The target is a DUF2622 domain-containing protein from Cupriavidus, possibly a single domain of it: MQYLARITIHNGTYLEYEALHQRMHAIGFVRVIRAANGVRYSLPDATYVGERFEAVAAVQQLVANQAKQAAPMRGTPQVFVCDYNLAAWSGLPVAK

The starting design is a 69-residue minibinder: GGDDPDDEAELAARAEEIAEDYEAFIRRHGMTLAQVRAEKAAQLEAMRGDPRLHRLLLLVFERVLERLQ

Predicted complex (target, then binder):
């Protein structure tokens, strides 16, 4: 299933978010979404897409663990995960 | 894994990109050298249990501090 994850680390530093990005990448989540024409766009701050076989509750727990481990000295991170079928966007830059 | 030479090259390339972006962040926010060094100590301690991230952060700070000094 295709998942979108949105994460906020309360008072997170620049490098805590970088640790999050690396941890998310290791579980198959990237900050880039591919359009039907093949062009890749950069997602907004701490927004990821990935494909996983687990149910949404299990994926949310996995992502929440990554966020907590990226910034262990912060409070409980905000972690939203949903499955999606279609996505639409505007204003996103083309990925590097 | 982790000892693959391609993994080391990929890690170094990643560190260069992060360091470039972090330097821009440092300049935009007027961070002092003392603040950057304090962030290094905090981040390396926080990532002691994650060898790959710890190594990545070491490379990032090496590049950033070299350019600021």
């Amino acid at each position: 299933m295709q998942y979108l994850a949105r994460i906020t680390i309360h008072n997170g530093t620049y490098l805590e978010y970088e640790a999050l990005h690396q941890r998310m990448h290791a579980i198959g989540f990237v900050r880039v979404i591919r359009a039907a024409n093949g062009v890749r766009y950069s997602l907004p701050d701490a927004t990821y897409v990935g494909e996983r076989f687990e149910a949404v509750a299990a994926v949310q727990q996995l992502v929440a663990n990554q966020a907590k481990q990226a910034a262990p000295m912060r409070g409980t991170p905000q972690v939203f995960v949903c499955d999606y079928n279609l996505a639409a966007w505007s204003g996103l830059p083309v990925a590097k | 894994g982790g000892d693959d030479p391609d993994d080391e090259a990929e890690l170094a390339a990643r560190a260069e990109e992060i360091a470039e972006d972090y330097e821009a962040f440092i300049r935009r926010h007027g961070m002092t050298l003392a603040q950057v060094r304090a962030e290094k100590a905090a981040q390396l301690e926080a990532m002691r249990g994650d060898p790959r991230l710890h190594r990545l952060l070491l490379l990032v700070f090496e590049r950033v501090l070299e350019r600021l000094q």

The target site comprises helical residues Y14, L15, E16, E18, A19, Q22, R23, Q69 and A70, plus loop residues T13 and P72. All structures and outcomes here are predictions, with no affinity measurements behind them. Replacements are always in the binder, and each variant is compared with the reference, the best design so far.

Q: What does M47Q do in the binder's second helix?

A: It ranks far higher and becomes the reference. Methionine rested against target A70, whereas glutamine hydrogen-bonds to target R23 and the backbone of Q69 and A70. Its amide, both donor and acceptor, seems to suit this polar patch. Binder Q43 also gains a hydrogen bond to target E16.

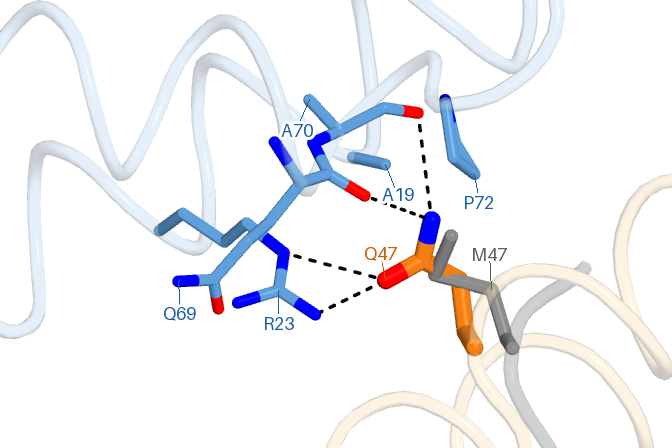
M47Q near target A19, R23, Q69, A70 and P72, with the old side chain gray, the new one orange and target residues blue. Here and below, any dashes link polar atoms that lie close in one sampled model; the description keeps to bonds found in a majority of the models.

Q: How does R14Q/E39M fare?

A: It is strongly disfavored by the calculation, which cannot place it reliably. Binder R14 only grazed target Q22, but E39, in the second helix, hydrogen-bonded to target T13. Losing that bond may matter, though neither replacement is tested alone.

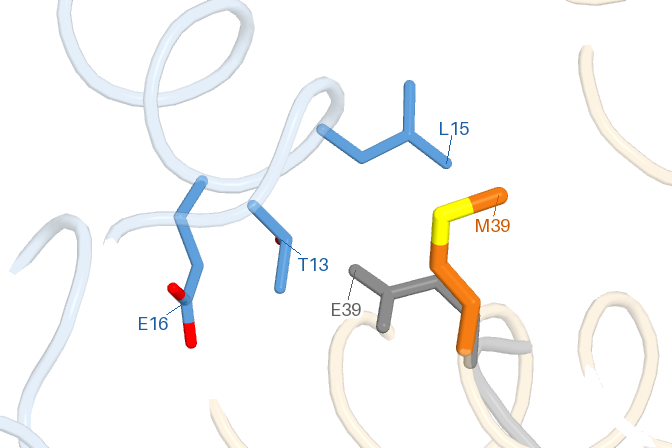
E39M laid onto the reference pose, beside target T13, L15 and E16.

Q: What follows from F25H/L57F, in the first and third helices?

A: Predicted affinity is higher, and both replacements are kept. Binder H25 lies against target Y14, as phenylalanine did. L57 had no consistent partner, but F57 reaches target L15, E18 and A19, plausibly filling empty space. Neighboring contacts shift too, including loss of the bonds from binder E39 to target T13 and binder Q43 to target E16, so the credit cannot be apportioned.

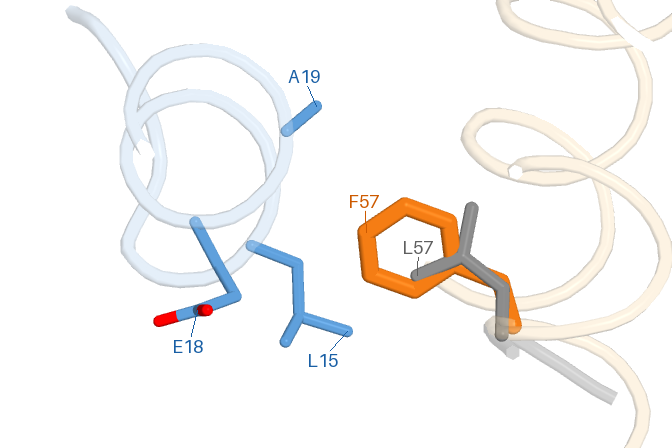
L57F with target L15, E18 and A19.

Q: And F57Y, which adds a hydroxyl to that ring?

A: It ranks far lower. Tyrosine hydrogen-bonds to the backbone of target L15 and A19 but loses contact with E18, while binder Q43 loses its bond to the target L15 backbone. Burying the hydroxyl may cost more than the new bonds repay. F57 stays.

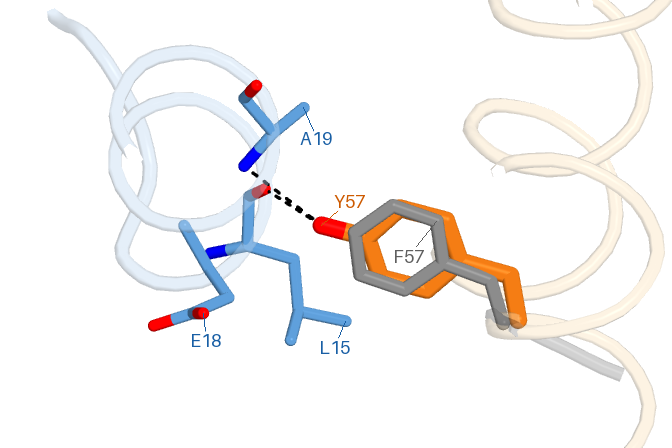
F57Y with target L15, E18 and A19.

Q: What is the effect of Q43L in the second helix?

A: The ranking is about level, so the reference stands. Glutamine touched target L15 and hydrogen-bonded to its backbone; leucine lies against target L15 and E16. Nonpolar contact apparently substitutes for the bond.

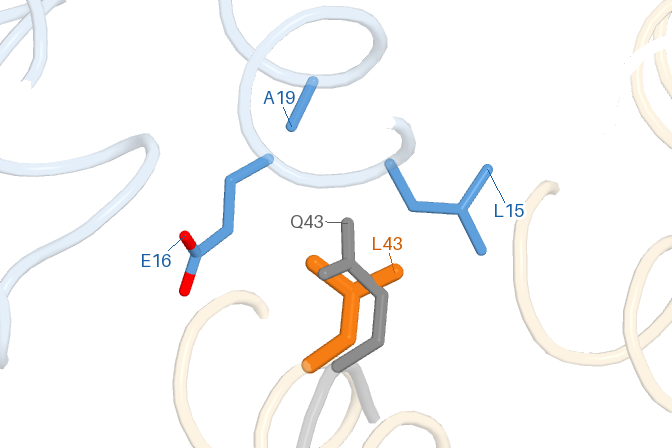
Q43L with target L15, E16 and A19.

Q: How does R14L/D21L/D50R/L56Q compare?

A: It is much less likely to bind, by the model, and has no dependable placement. Binder D21 touched target Y14, while R14 and L56 met target Q22. In the binder's loop, D50R turns a salt bridge with target R23 into a possible repulsion. Any of these could contribute.

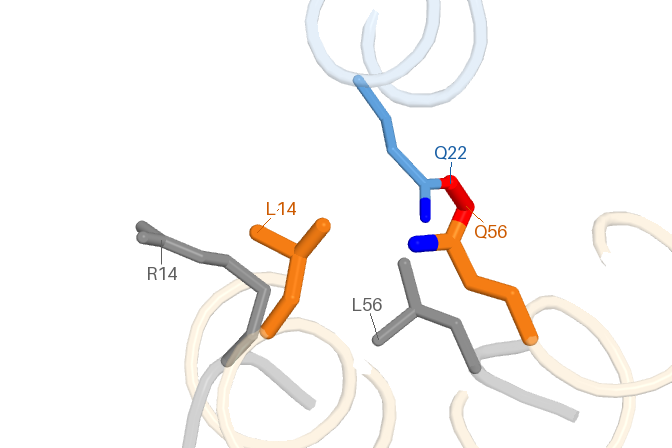
R14L and L56Q around target Q22.

Q: What happens with I18K/Q47M?

A: The variant badly underperforms in silico, leaving its position uncertain. Methionine cannot supply Q47's hydrogen bonds to target R23, Q69 and A70. Binder I18, in the first helix, leaned on target E18; lysine could in principle pair with that acid, but no benefit shows in this combination.

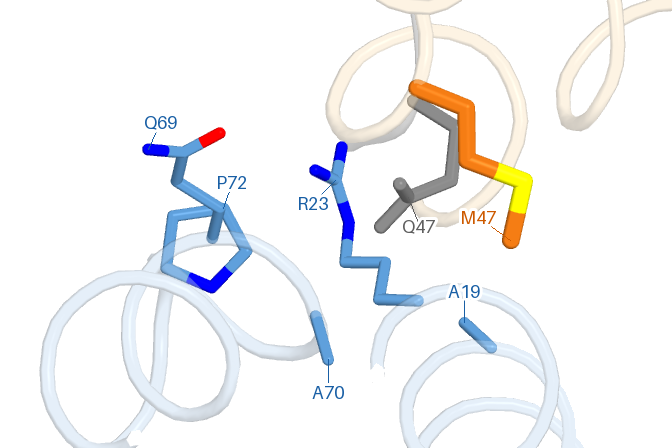
Q47M with target A19, R23, Q69, A70 and P72.

Q: Where does G2P/R14E/M31I/P51R land?

A: It outperforms the reference in silico, and all four replacements are carried forward. Binder E14 hydrogen-bonds to target Q22, which arginine only brushed; the other three positions have no lasting target contact before or after. Binder R52 also bonds to target Q22, E39 regains target T13 and L53 regains target A19, while binder D21 and Q43 lose contacts. Better engagement of target Q22 is a plausible, unisolated cause.

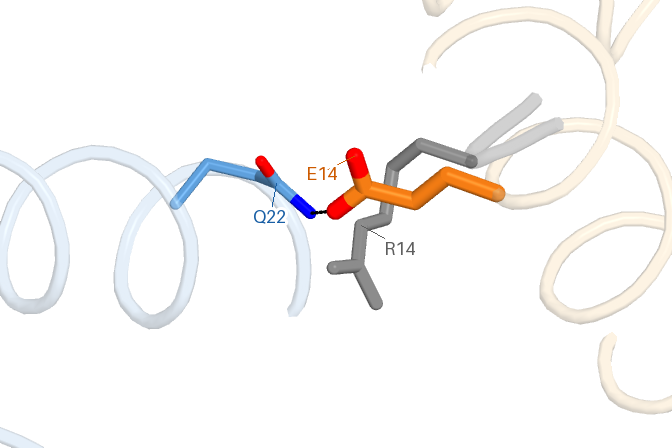
R14E beside target Q22.

Q: What does L53R do in the third helix?

A: Predicted affinity is far lower, and no reliable binding mode emerges. Leucine nestled against target A19, Q22 and R23. A long, charged side chain probably fits poorly there, especially beside the target's own arginine.

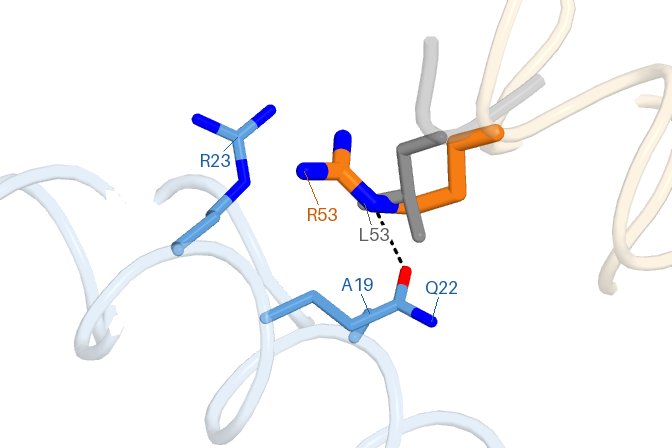
L53R with target A19, Q22 and R23.

Q: What about D7E in the first helix?

A: It ranks about the same and is not kept. Neither side chain engages the target, and the charge is unchanged.

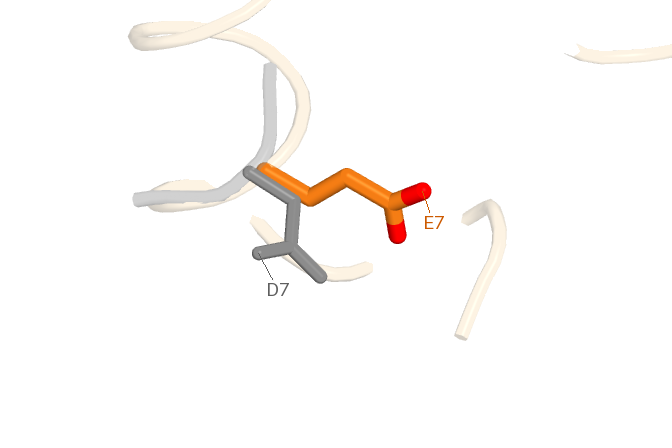
D7E, with no target residue close enough to draw.

Q: How does Q43V/D50A/R52I/F57G perform?

A: The calculation heavily disfavors it and settles on no clear arrangement. Binder Q43 was only lightly engaged, but the variant gives up D50's salt bridge to target R23, R52's bond to target Q22 and F57's ring against target L15, E18 and A19. The individual costs are unknown.

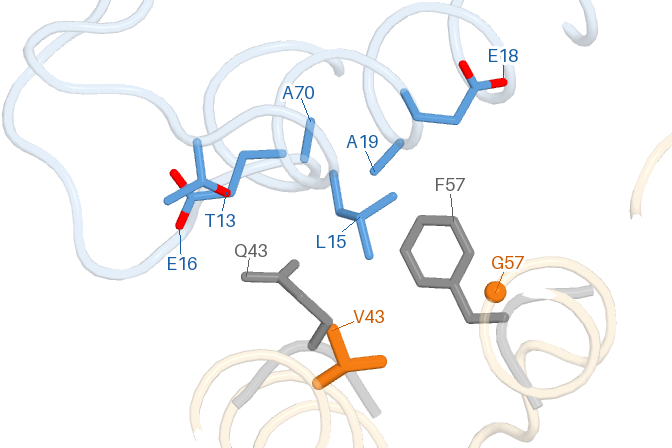
Q43V and F57G laid onto the reference pose, with target T13, L15, E16, E18, A19 and A70.

Q: What comes of E14K/L53N?

A: It ranks much lower. Binder K14 merely skims target Q22, and R52 loses its bond there too. Polar N53 hardly reaches the target A19, Q22 and R23 surface that leucine covered. New contacts from binder Q43 and D50 evidently do not compensate.

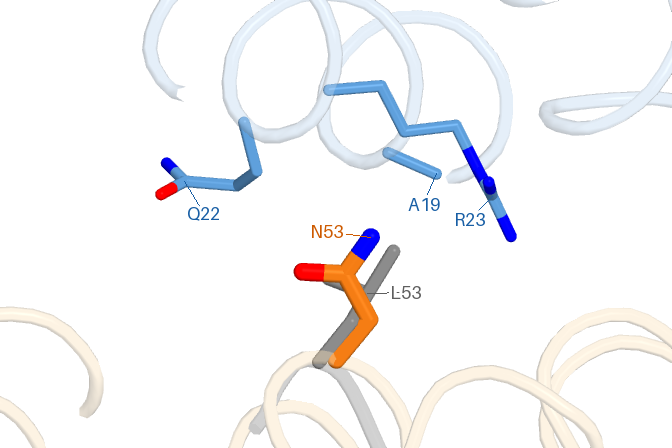
L53N with target A19, Q22 and R23.

Q: How does E20D/Q43L compare?

A: Predicted affinity is essentially unchanged, as is the reference. Binder position 20 stays clear of the target. L43 again lies against target L15 and E16, which glutamine was only grazing, yet the closer contact brings no evident gain.

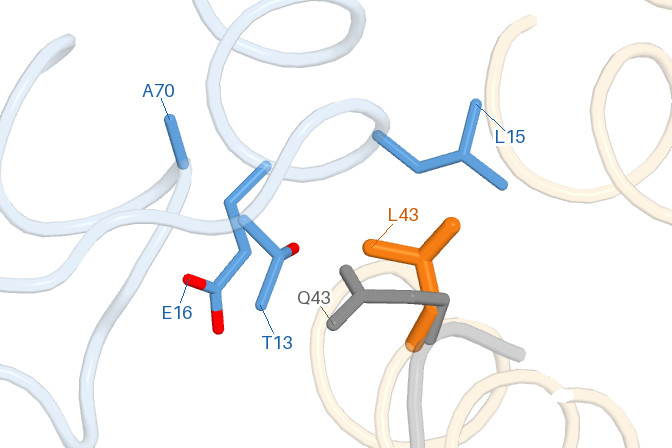
Q43L with target T13, L15, E16 and A70.

Q: What results from E14Q/H25M/R52S/F61M?

A: The variant is far less likely to bind, by the model, and cannot be positioned with confidence. It alters E14 and R52, both bonded to target Q22, and removes the rings that met target Y14 (binder H25) and L15 (binder F61). No single replacement can be blamed.

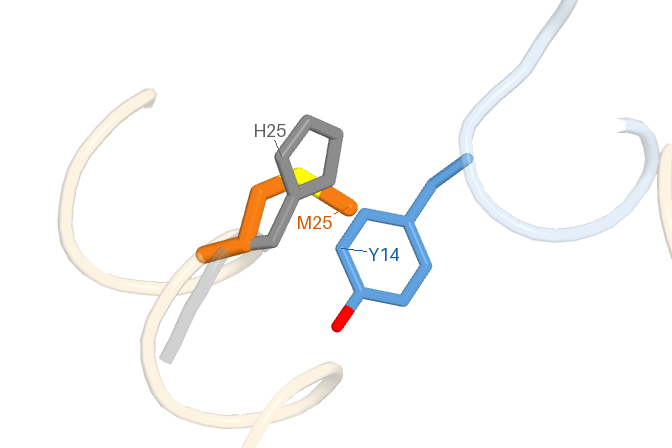
H25M laid onto the reference pose, beside target Y14.

Q: What does E14P/L53S do?

A: It underperforms by a wide margin in silico. Both positions lose hold of the target: proline cannot reproduce the bond to target Q22 and may disturb the first helix, while serine seems too small to cover target A19, Q22 and R23. Binder Q43 gains contact with target L15, but E39 loosens against target T13.

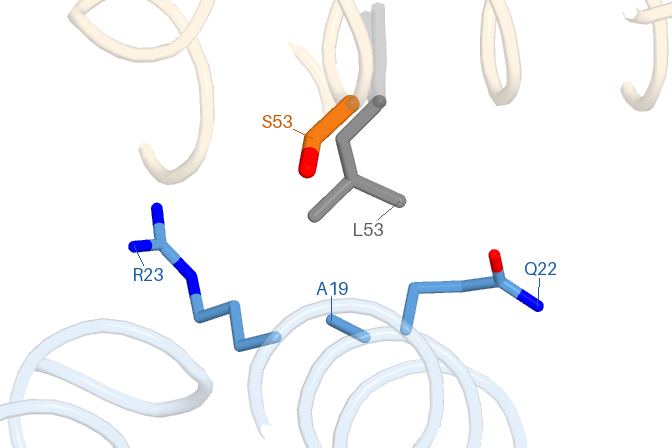
L53S with target A19, Q22 and R23.

Q: What is the effect of D50N in the binder's loop?

A: It ranks about level, and D50 stays. The salt bridge to target R23 dwindles to a glancing contact, and binder E39 comes near the like-charged target E16. The bridge therefore appears dispensable.

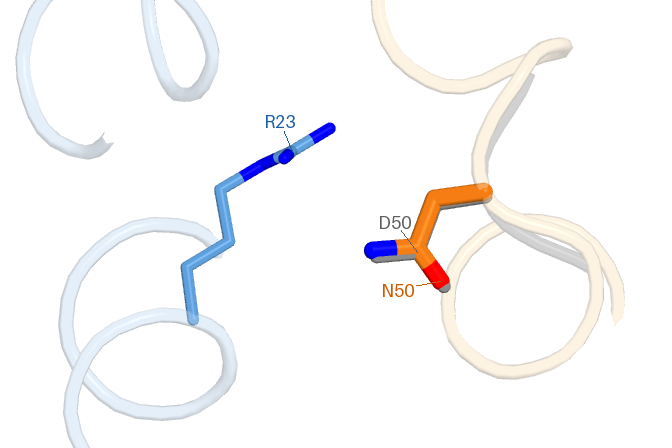
D50N beside target R23.

The best design carries G2P/R14E/F25H/M31I/M47Q/P51R/L57F, ranks far higher than the start and has a confidently predicted interface: GPDDPDDEAELAAEAEEIAEDYEAHIRRHGITLAQVRAEKAAQLEAQRGDRRLHRLFLLVFERVLERLQ

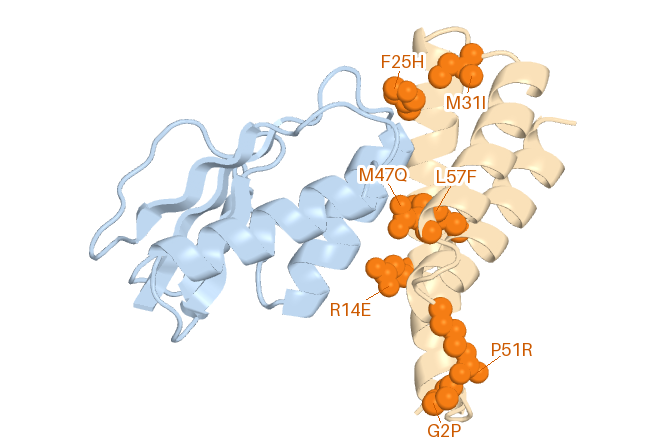
The final complex, with the target pale blue, the binder pale orange and side chains that differ from the start as orange spheres.

The predictions favor a nonpolar center with well-placed hydrogen bonds around it. Single replacements give the clearest guidance: glutamine at binder 47 for target R23 and the Q69 and A70 backbone, leucine at 53 against target A19, Q22 and R23, and phenylalanine at 57 against target L15, E18 and A19.

With less direct evidence, the predictions also favor keeping binder Y22, H25 and F61 around target Y14 and L15, I18 against target E18, and A46 against target P72. Binder E14 and R52 supply hydrogen bonds to target Q22, with L56 alongside, and E39 bonds to target T13. Binder 43 tolerates glutamine or leucine, and 50 aspartate or asparagine.

The calculations disfavor methionine at binder 47, tyrosine at 57, arginine at 53 and, in combination with other replacements, small polar residues at 53. An added hydrogen bond is not by itself a predicted gain, particularly where a nonpolar side chain already fits.